Side-chain changes in a minibinder against EspC

The surface covered by this binder was mostly helical: a long stretch of alanine, leucine and other nonpolar side chains, interspersed with polar and charged ones. It belonged to EspC, a type VII (ESX) excreted virulence factor from Micromonosporaceae, of which the sequence used may be a single domain.

Target sequence: MPNVEEVKLNVAASVDQTQRALQTLRGVTDAFDEALTRLRFTAIGSAHPSIMDAIANLEQARSRLDEAQSLASNALSSADNFRSMV

The starting design was a 77-residue minibinder with two helices joined by a loop.

Starting sequence: MTESEKAKEALKIYRGIKRDLEGILKIPVFKNKNPKAPNIVLFREAITQVLDNLAKASKAAREVKKAAEKKEAAAAS

Predicted structure:
Amino acid sequence: MPNVEEVKLNVAASVDQTQRALQTLRGVTDAFDEALTRLRFTAIGSAHPSIMDAIANLEQARSRLDEAQSLASNALSSADNFRSMV
Amino acid sequence: MTESEKAKEALKIYRGIKRDLEGILKIPVFKNKNPKAPNIVLFREAITQVLDNLAKASKAAREVKKAAEKKEAAAAS
């Protein structure tokens, strides 16, 4: 079992790395929303089956991206709670 | 902007997204083997699923791009 000093160092490194991941995920989310908007407007003028398939896959990926953001946020909350216990 | 140009722009955005997500998976806290960190396992699974669906969307967008280029070339002749 790691000692308190080792745990504190690991929590600090995890917080910084998780904050960086959340910042990147925010940018990715904006890019996804832009790409999805562009494809939806293209789909209005085109009935190509592949564009509908692309929209469906991006919508599913967008949902998974929200899940990843929630997991990263929960990790920050867990790290913060653990830090305050010691 | 033509349909083929719109598809090319979307593919550029998808490549940027892929690069960013793969970069997240290389961050040490998410890269290390950690069998007793279920939140990290679930996070990696969610990112991997995004990458998989993104790859499928990229294939579909390439097909749209090819079809648009063929249609645009035929209209120009």

All structures and binding outcomes here were computed, and none was measured. Each variant was made from the running best, initially the starting design, and compared with it. Residues belong to the binder unless marked as the target's.

The first variant had alanine in place of Val64, a second-helix residue that rested against target Ser50 and Ile51. Against the running best, predicted binding was logged as worse. No reliable pose emerged. Alanine lacks valine's two methyl branches and may have been too short to cover this patch.

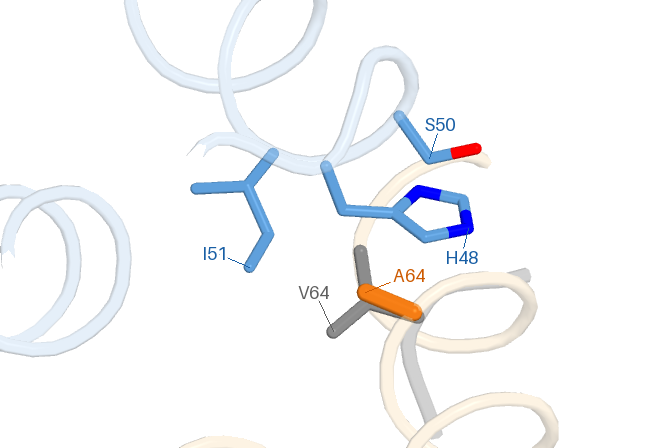
Alanine in place of Val64, with the old side chain gray, the new one orange, and target His48, Ser50 and Ile51 blue. Only one of the repeated predictions is pictured each time, with dashes for its possible hydrogen bonds; the text goes by what most predictions agree on, which may be fewer bonds.

Next came threonine in place of Ile24, which lay in the first helix against target Thr24 and Leu25. The computed verdict was an impaired binder. The complex could not be modelled with confidence, but a smaller, more polar side chain would plausibly suit the target leucine less well.

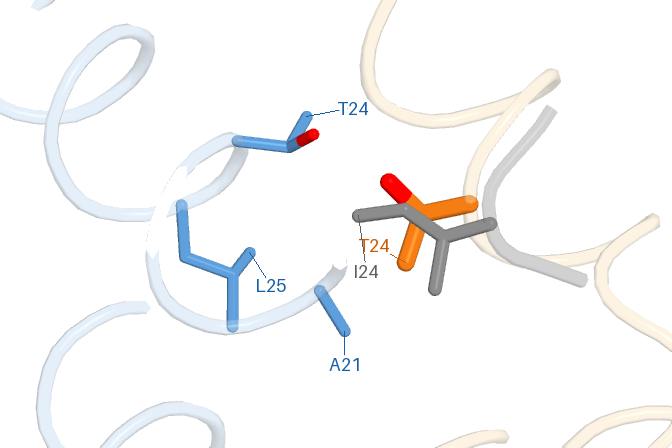
Threonine in place of Ile24, with target Ala21, Thr24 and Leu25.

Histidine in place of Lys56 altered a second-helix residue that leaned on target Asn57. With histidine present, the binder's hold was predicted to loosen. Its placement was uncertain, so it remained a guess that the ring could not reproduce lysine's long, flexible reach.

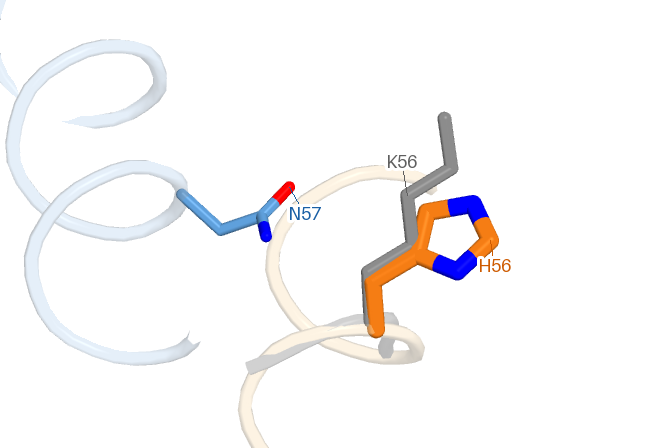
Histidine in place of Lys56, laid onto the earlier design's pose, with target Asn57.

In the first helix, lysine was tried in place of Ile13, which touched target Ala31, Glu34 and Ala35. Predicted binding trailed that of the running best. There was no dependable pose to inspect. Although lysine could in principle pair with the glutamate, the alanines probably favored a nonpolar partner.

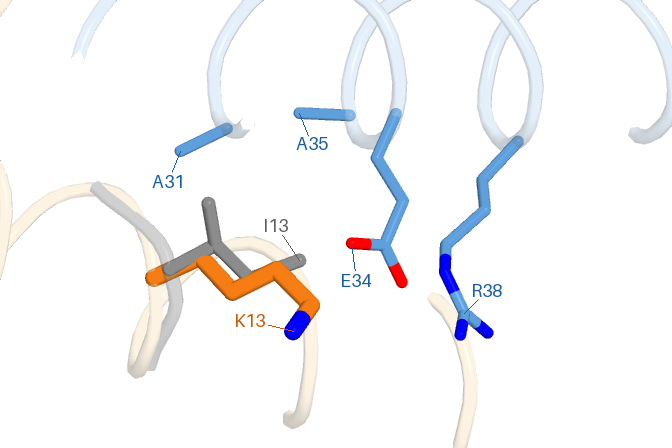
Lysine in place of Ile13, laid onto the earlier design's pose, with target Ala31, Glu34, Ala35 and Arg38.

The loop received isoleucine in place of Phe30, whose ring lay on target Ala21. The substitution reduced predicted affinity. The binding geometry was left unresolved; perhaps a broad ring covered the small alanine better than a branched chain could.

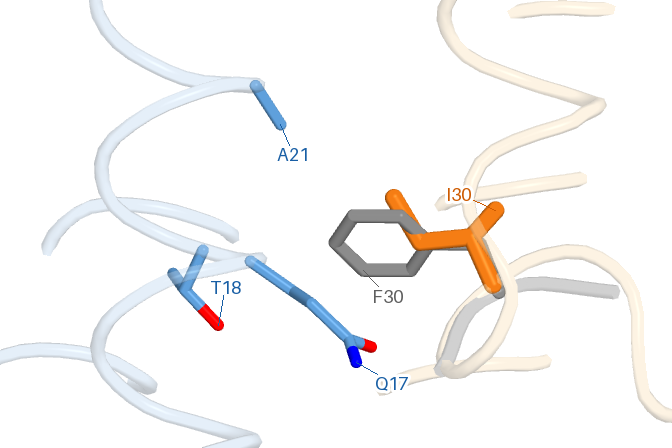
Isoleucine in place of Phe30, with target Gln17, Thr18 and Ala21.

Another variant carried leucine in place of Tyr14, a first-helix residue in contact with target Ala35 and Leu58. Predicted binding was logged as far better, and this became the running best. Leu14 kept only the contact with target Leu58. Elsewhere, Glu3 gained a hydrogen bond to target Ser46, Lys6 reached target Thr42 and Ala57 met target Asn57, while Val50 left target Ala61. A smaller, wholly nonpolar side chain probably let the helices settle more snugly onto the target.

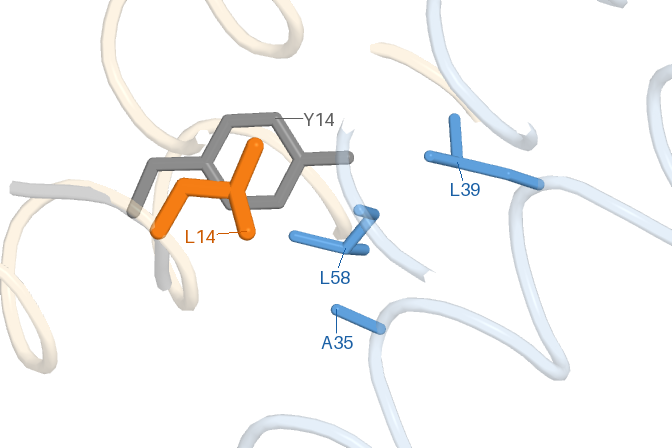
Leucine in place of Tyr14, with target Ala35, Leu39 and Leu58.

Methionine in place of Lys71 changed a residue near the end of the second helix that only grazed target Gly45. The computed verdict was a severely impaired binder. Methionine found no lasting partner. Val50 regained target Ala61, but packing was lost between Glu3 and target Ser46, Lys6 and target Thr42, and Ala57 and target Asn57. The local contacts did not explain so large an effect.

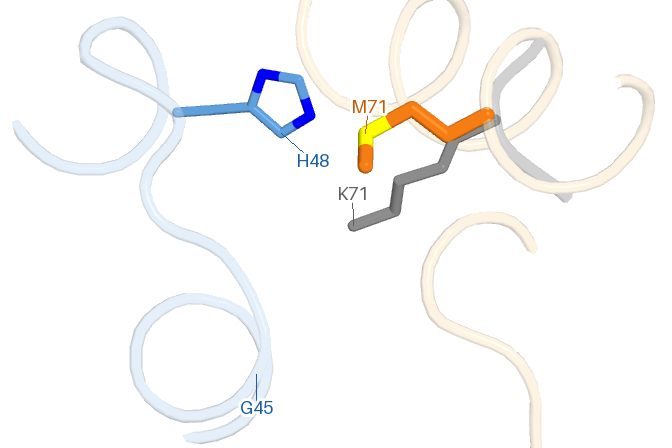
Methionine in place of Lys71, with target Gly45 and His48.

Glutamine was then put in place of Val64, the neighbor of target Ser50 and Ile51. With this change, the hold on the target was expected to loosen. Glutamine kept target Ile51 but lost Ser50, and Lys6 parted from target Thr42. Together with the alanine variant, this suggested a preference for a compact, branched, nonpolar side chain here.

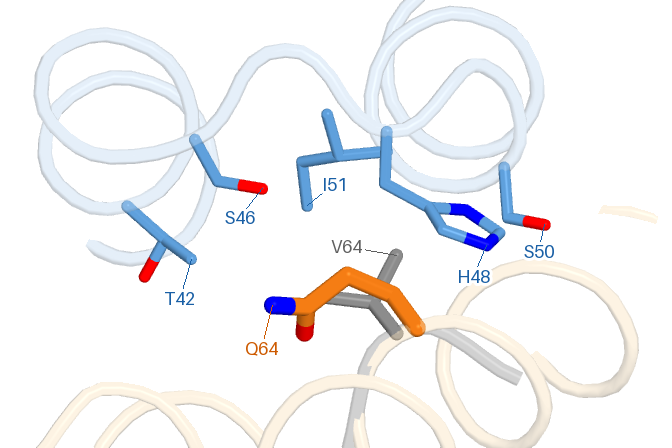
Glutamine in place of Val64, with target Thr42, Ser46, His48, Ser50 and Ile51.

The following variant had tryptophan in place of Leu14, which sat against target Leu58. Modelled binding fell far behind that of the running best. Tryptophan touched target Ala35 and Leu58, as tyrosine had, and Val50 returned to target Ala61. Glu3 lost both its hydrogen bond and its packing with target Ser46, and Ala57 lost target Asn57. Both aromatic residues thus gave a similar arrangement, suggesting that a bulky ring here propped part of the interface open.

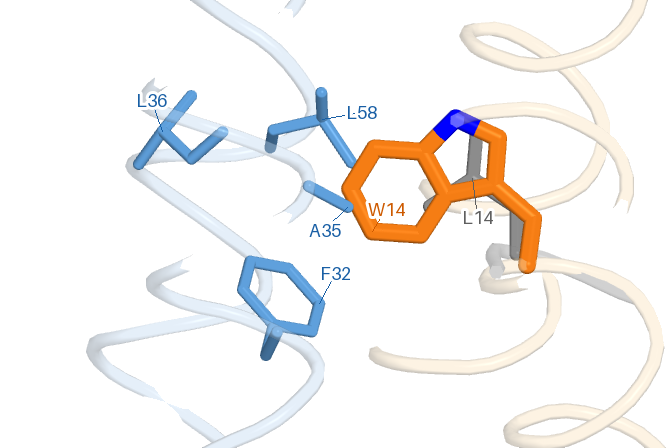
Tryptophan in place of Leu14, with target Phe32, Ala35, Leu36 and Leu58.

Leucine in place of Pro28 altered a loop residue resting on target Gln17. The substitution lowered computed affinity. Leucine met target Ala21 instead, Phe30 lost that same alanine, and Val29 lost its packing and backbone hydrogen bond with target Gln17. The larger hydrophobic side chain may have competed for the phenylalanine's place and pulled the loop out of position.

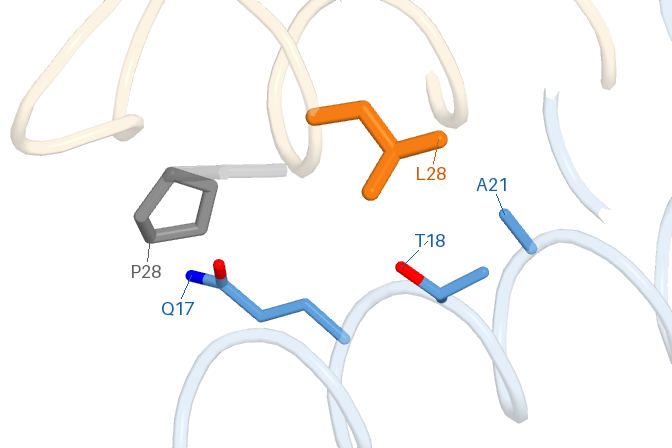
Leucine in place of Pro28, with the old binder laid onto the new pose beside target Gln17, Thr18 and Ala21.

The second helix took isoleucine in place of Ala46, which faced target Ala68. Predicted binding was logged as about equal, and the change was not kept. Isoleucine reached target Arg64 and Glu67 as well as Ala68, while Phe30 gained target Thr18 and Val50 gained target Ala61. However, Phe43, Ile47 and Gln49 lost their packing against target Ala72, Ala68 and Arg64, respectively. The added bulk appeared to trade one set of contacts for another.

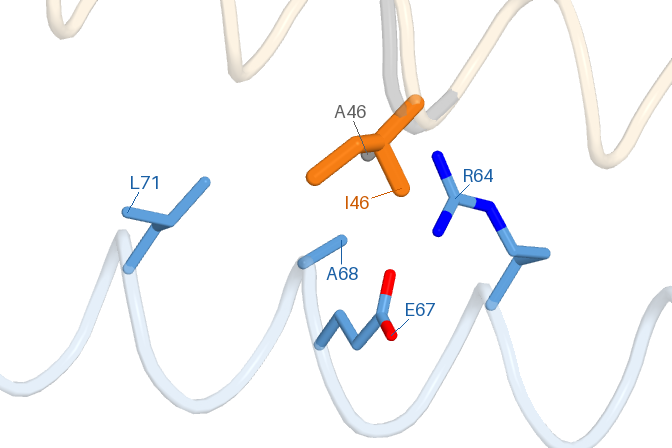
Isoleucine in place of Ala46, with target Arg64, Glu67, Ala68 and Leu71.

Aspartate went in place of Glu3, an early first-helix residue that touched target Thr42 and Ser46 and hydrogen-bonded to the serine. The predicted verdict was a weaker binder. Aspartate retained only target Thr42. It has the same charge but one methylene fewer, so lost reach was the likely cause.

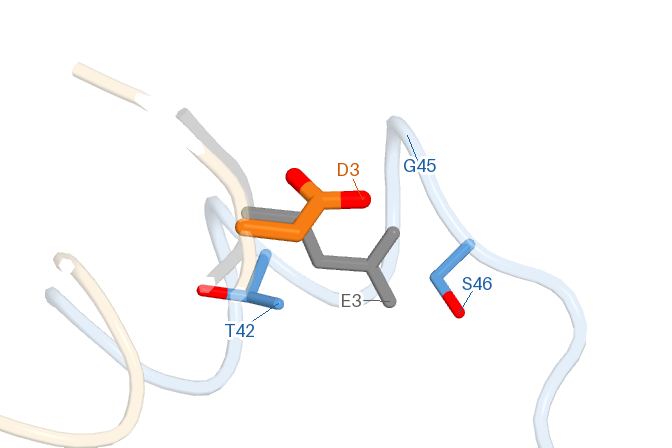
Aspartate in place of Glu3, with target Thr42, Gly45 and Ser46.

Histidine in place of Ala57 changed a second-helix residue lying against target Ala54, Asn57 and Leu58. With histidine there, the binder's hold was predicted to loosen greatly. No trustworthy pose was obtained. A space that suited a methyl group probably had no room for an imidazole ring.

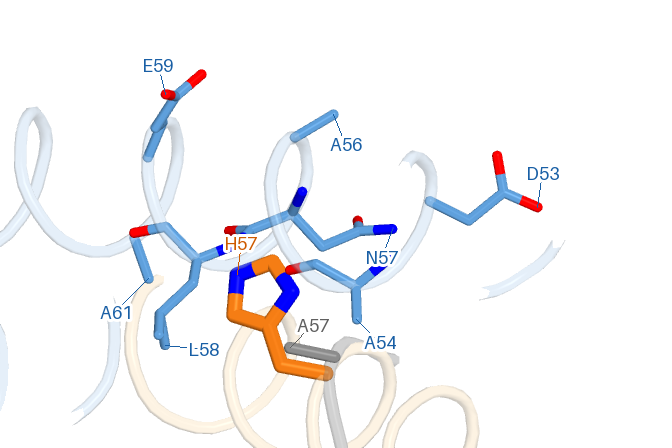
Histidine in place of Ala57, laid onto the earlier design's pose, with target residues including Ala54, Asn57 and Leu58.

In the loop, aspartate was tried in place of Ala37, which had no consistent contact with the target. Predicted binding surpassed that of the running best, and the change was carried forward. Aspartate itself only brushed target Ala75 and Ser78, but Asn39 now met target Asn74 and Ala75, and Ile40 also met that alanine. Aspartate often stabilizes the start of a helix, so it may have acted indirectly by organizing the second helix's first turn.

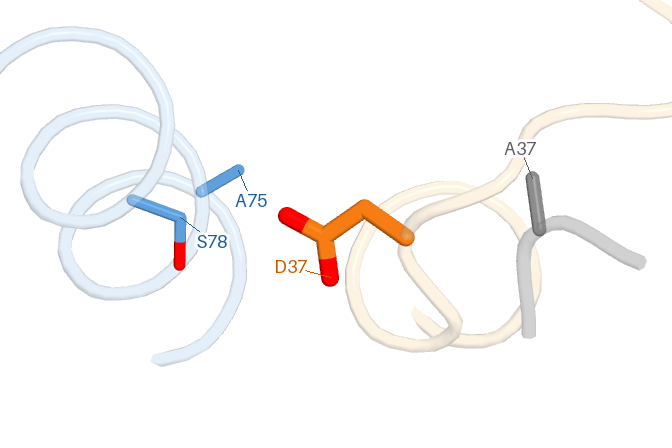
Aspartate in place of Ala37, with the old binder laid onto the new pose beside target Ala75 and Ser78.

Valine in place of Ala61 altered a second-helix residue in marginal contact with target Ala54. The substitution enhanced predicted affinity, and the variant became the running best. Valine reached target Leu39, and Asn53 gained a hydrogen bond to target Gln60. The extra methyl groups likely filled nonpolar space that alanine had left empty.

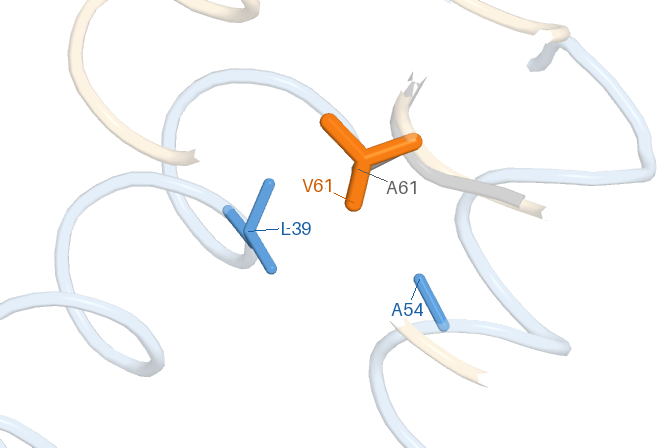
Valine in place of Ala61, with target Leu39 and Ala54.

Alanine was put in place of Ile13, which still spanned target Ala31, Glu34 and Ala35. Against the running best, computed binding was logged as worse. Alanine made no persistent contact with the target. Read alongside the lysine variant, this suggested that the position needed nonpolar character and enough bulk to reach across.

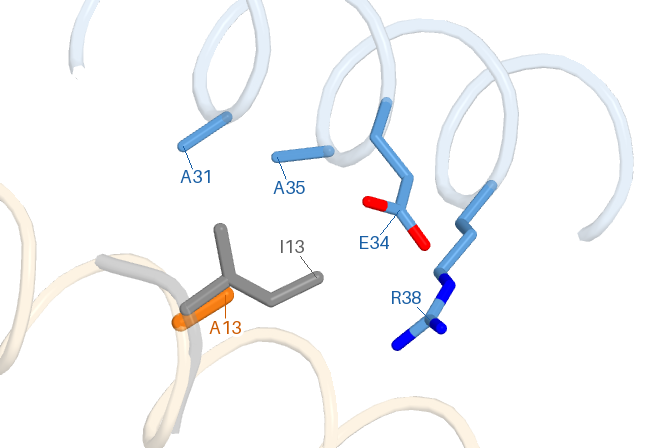
Alanine in place of Ile13, with target Ala31, Glu34, Ala35 and Arg38.

Tyrosine in place of Phe43 added a hydroxyl to a second-helix ring seated against target Leu25, Ala68 and Ala72. The modelled verdict was a much weaker binder. Tyrosine kept all those partners and added target Leu71, so the contacts alone did not account for the drop. One possibility was the cost of burying a hydroxyl among nonpolar side chains without a hydrogen-bond partner.

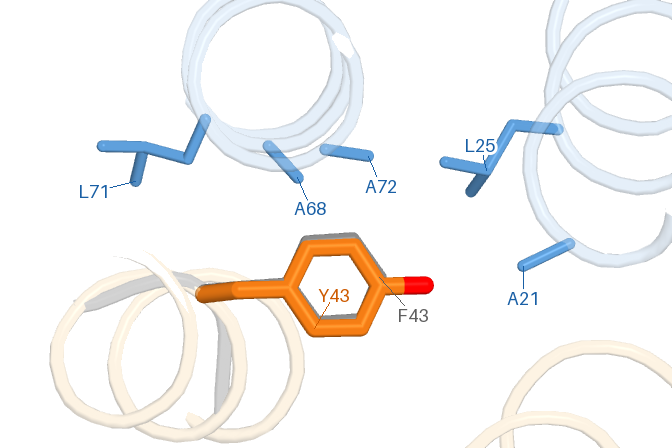
Tyrosine in place of Phe43, with target Ala21, Leu25, Ala68, Leu71 and Ala72.

Serine was tried in place of Pro28, the loop residue lying on target Gln17. With serine present, the binder's hold was expected to stay about the same, and proline was retained. Serine only skimmed target Gln17, while Ile24 picked up target Ala21. Proline's ring therefore seemed dispensable, and the earlier leucine result more likely reflected leucine's size and hydrophobicity.

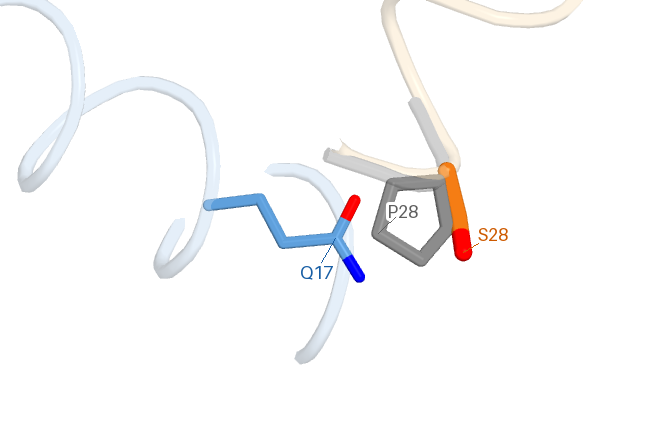
Serine in place of Pro28, with target Gln17.

Serine in place of Lys56 shortened the side chain that lay along target Asn57. Predicted binding trailed that of the running best. Serine scarcely reached the asparagine. As with histidine, the replacement probably lacked the length to maintain this contact.

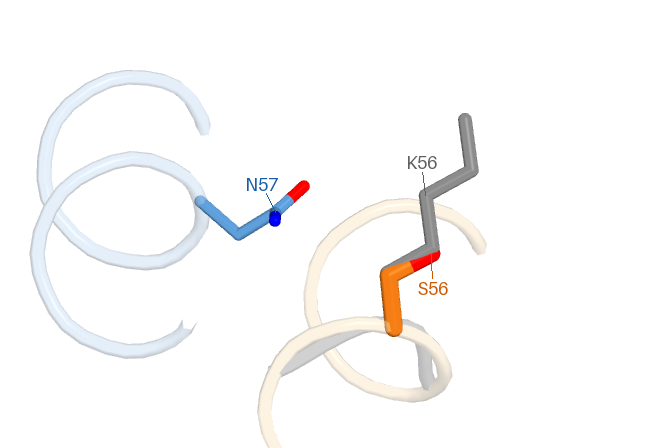
Serine in place of Lys56, with target Asn57.

The best design overall carried leucine in place of Tyr14, aspartate in place of Ala37 and valine in place of Ala61. It was predicted to bind far better than the starting design, and its interface was modelled with confidence.

Final sequence: MTESEKAKEALKILRGIKRDLEGILKIPVFKNKNPKDPNIVLFREAITQVLDNLAKASKAVREVKKAAEKKEAAAAS

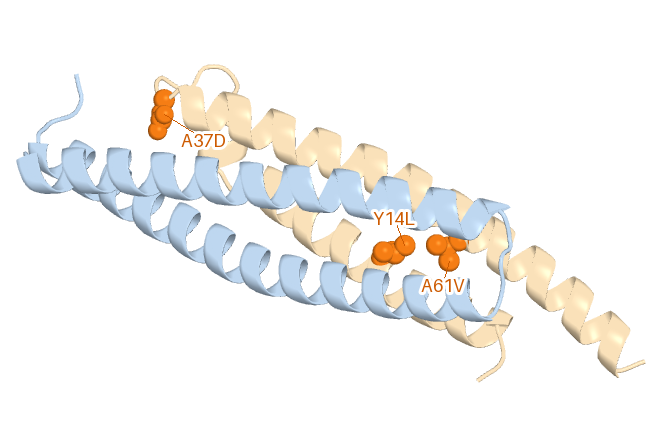
The whole final complex, with the target pale blue, the binder pale orange, and the changed side chains Leu14, Asp37 and Val61 as orange spheres.

Taken together, the predictions favored a nonpolar binder face with side chains sized to each part of the target's helices. They preferred leucine at position 14 against target Leu58, isoleucine at 13 over target Ala31 and Ala35, and isoleucine at 24 beside target Leu25. Along the second helix they favored phenylalanine at 43 among target Leu25, Ala68 and Ala72, a small alanine at 57, valine at 61 against target Leu39, and valine at 64 against target Ser50 and Ile51. Ile17 and Val50 also lay in this face, both against target Phe32, but were never varied.

Around that core, the predictions favored long side chains at positions 3 and 56: glutamate to hydrogen-bond with target Ser46, and lysine to lie along target Asn57. In the loop they favored proline or serine at 28, phenylalanine at 30, and a shape that preserved the backbone hydrogen bond from Val29 to target Gln17. Aspartate at 37 and lysine at 71 were preferred despite little direct contact, while extra bulk at 46 brought no clear gain.

The changes to avoid most, by predicted binding, were a large aromatic ring at 14, histidine at 57, a hydroxyl on the ring at 43 and methionine at 71. The predictions also disfavored leucine at 28, isoleucine at 30, shorter side chains at 3 and 56, and smaller or more polar ones at 13, 24 and 64.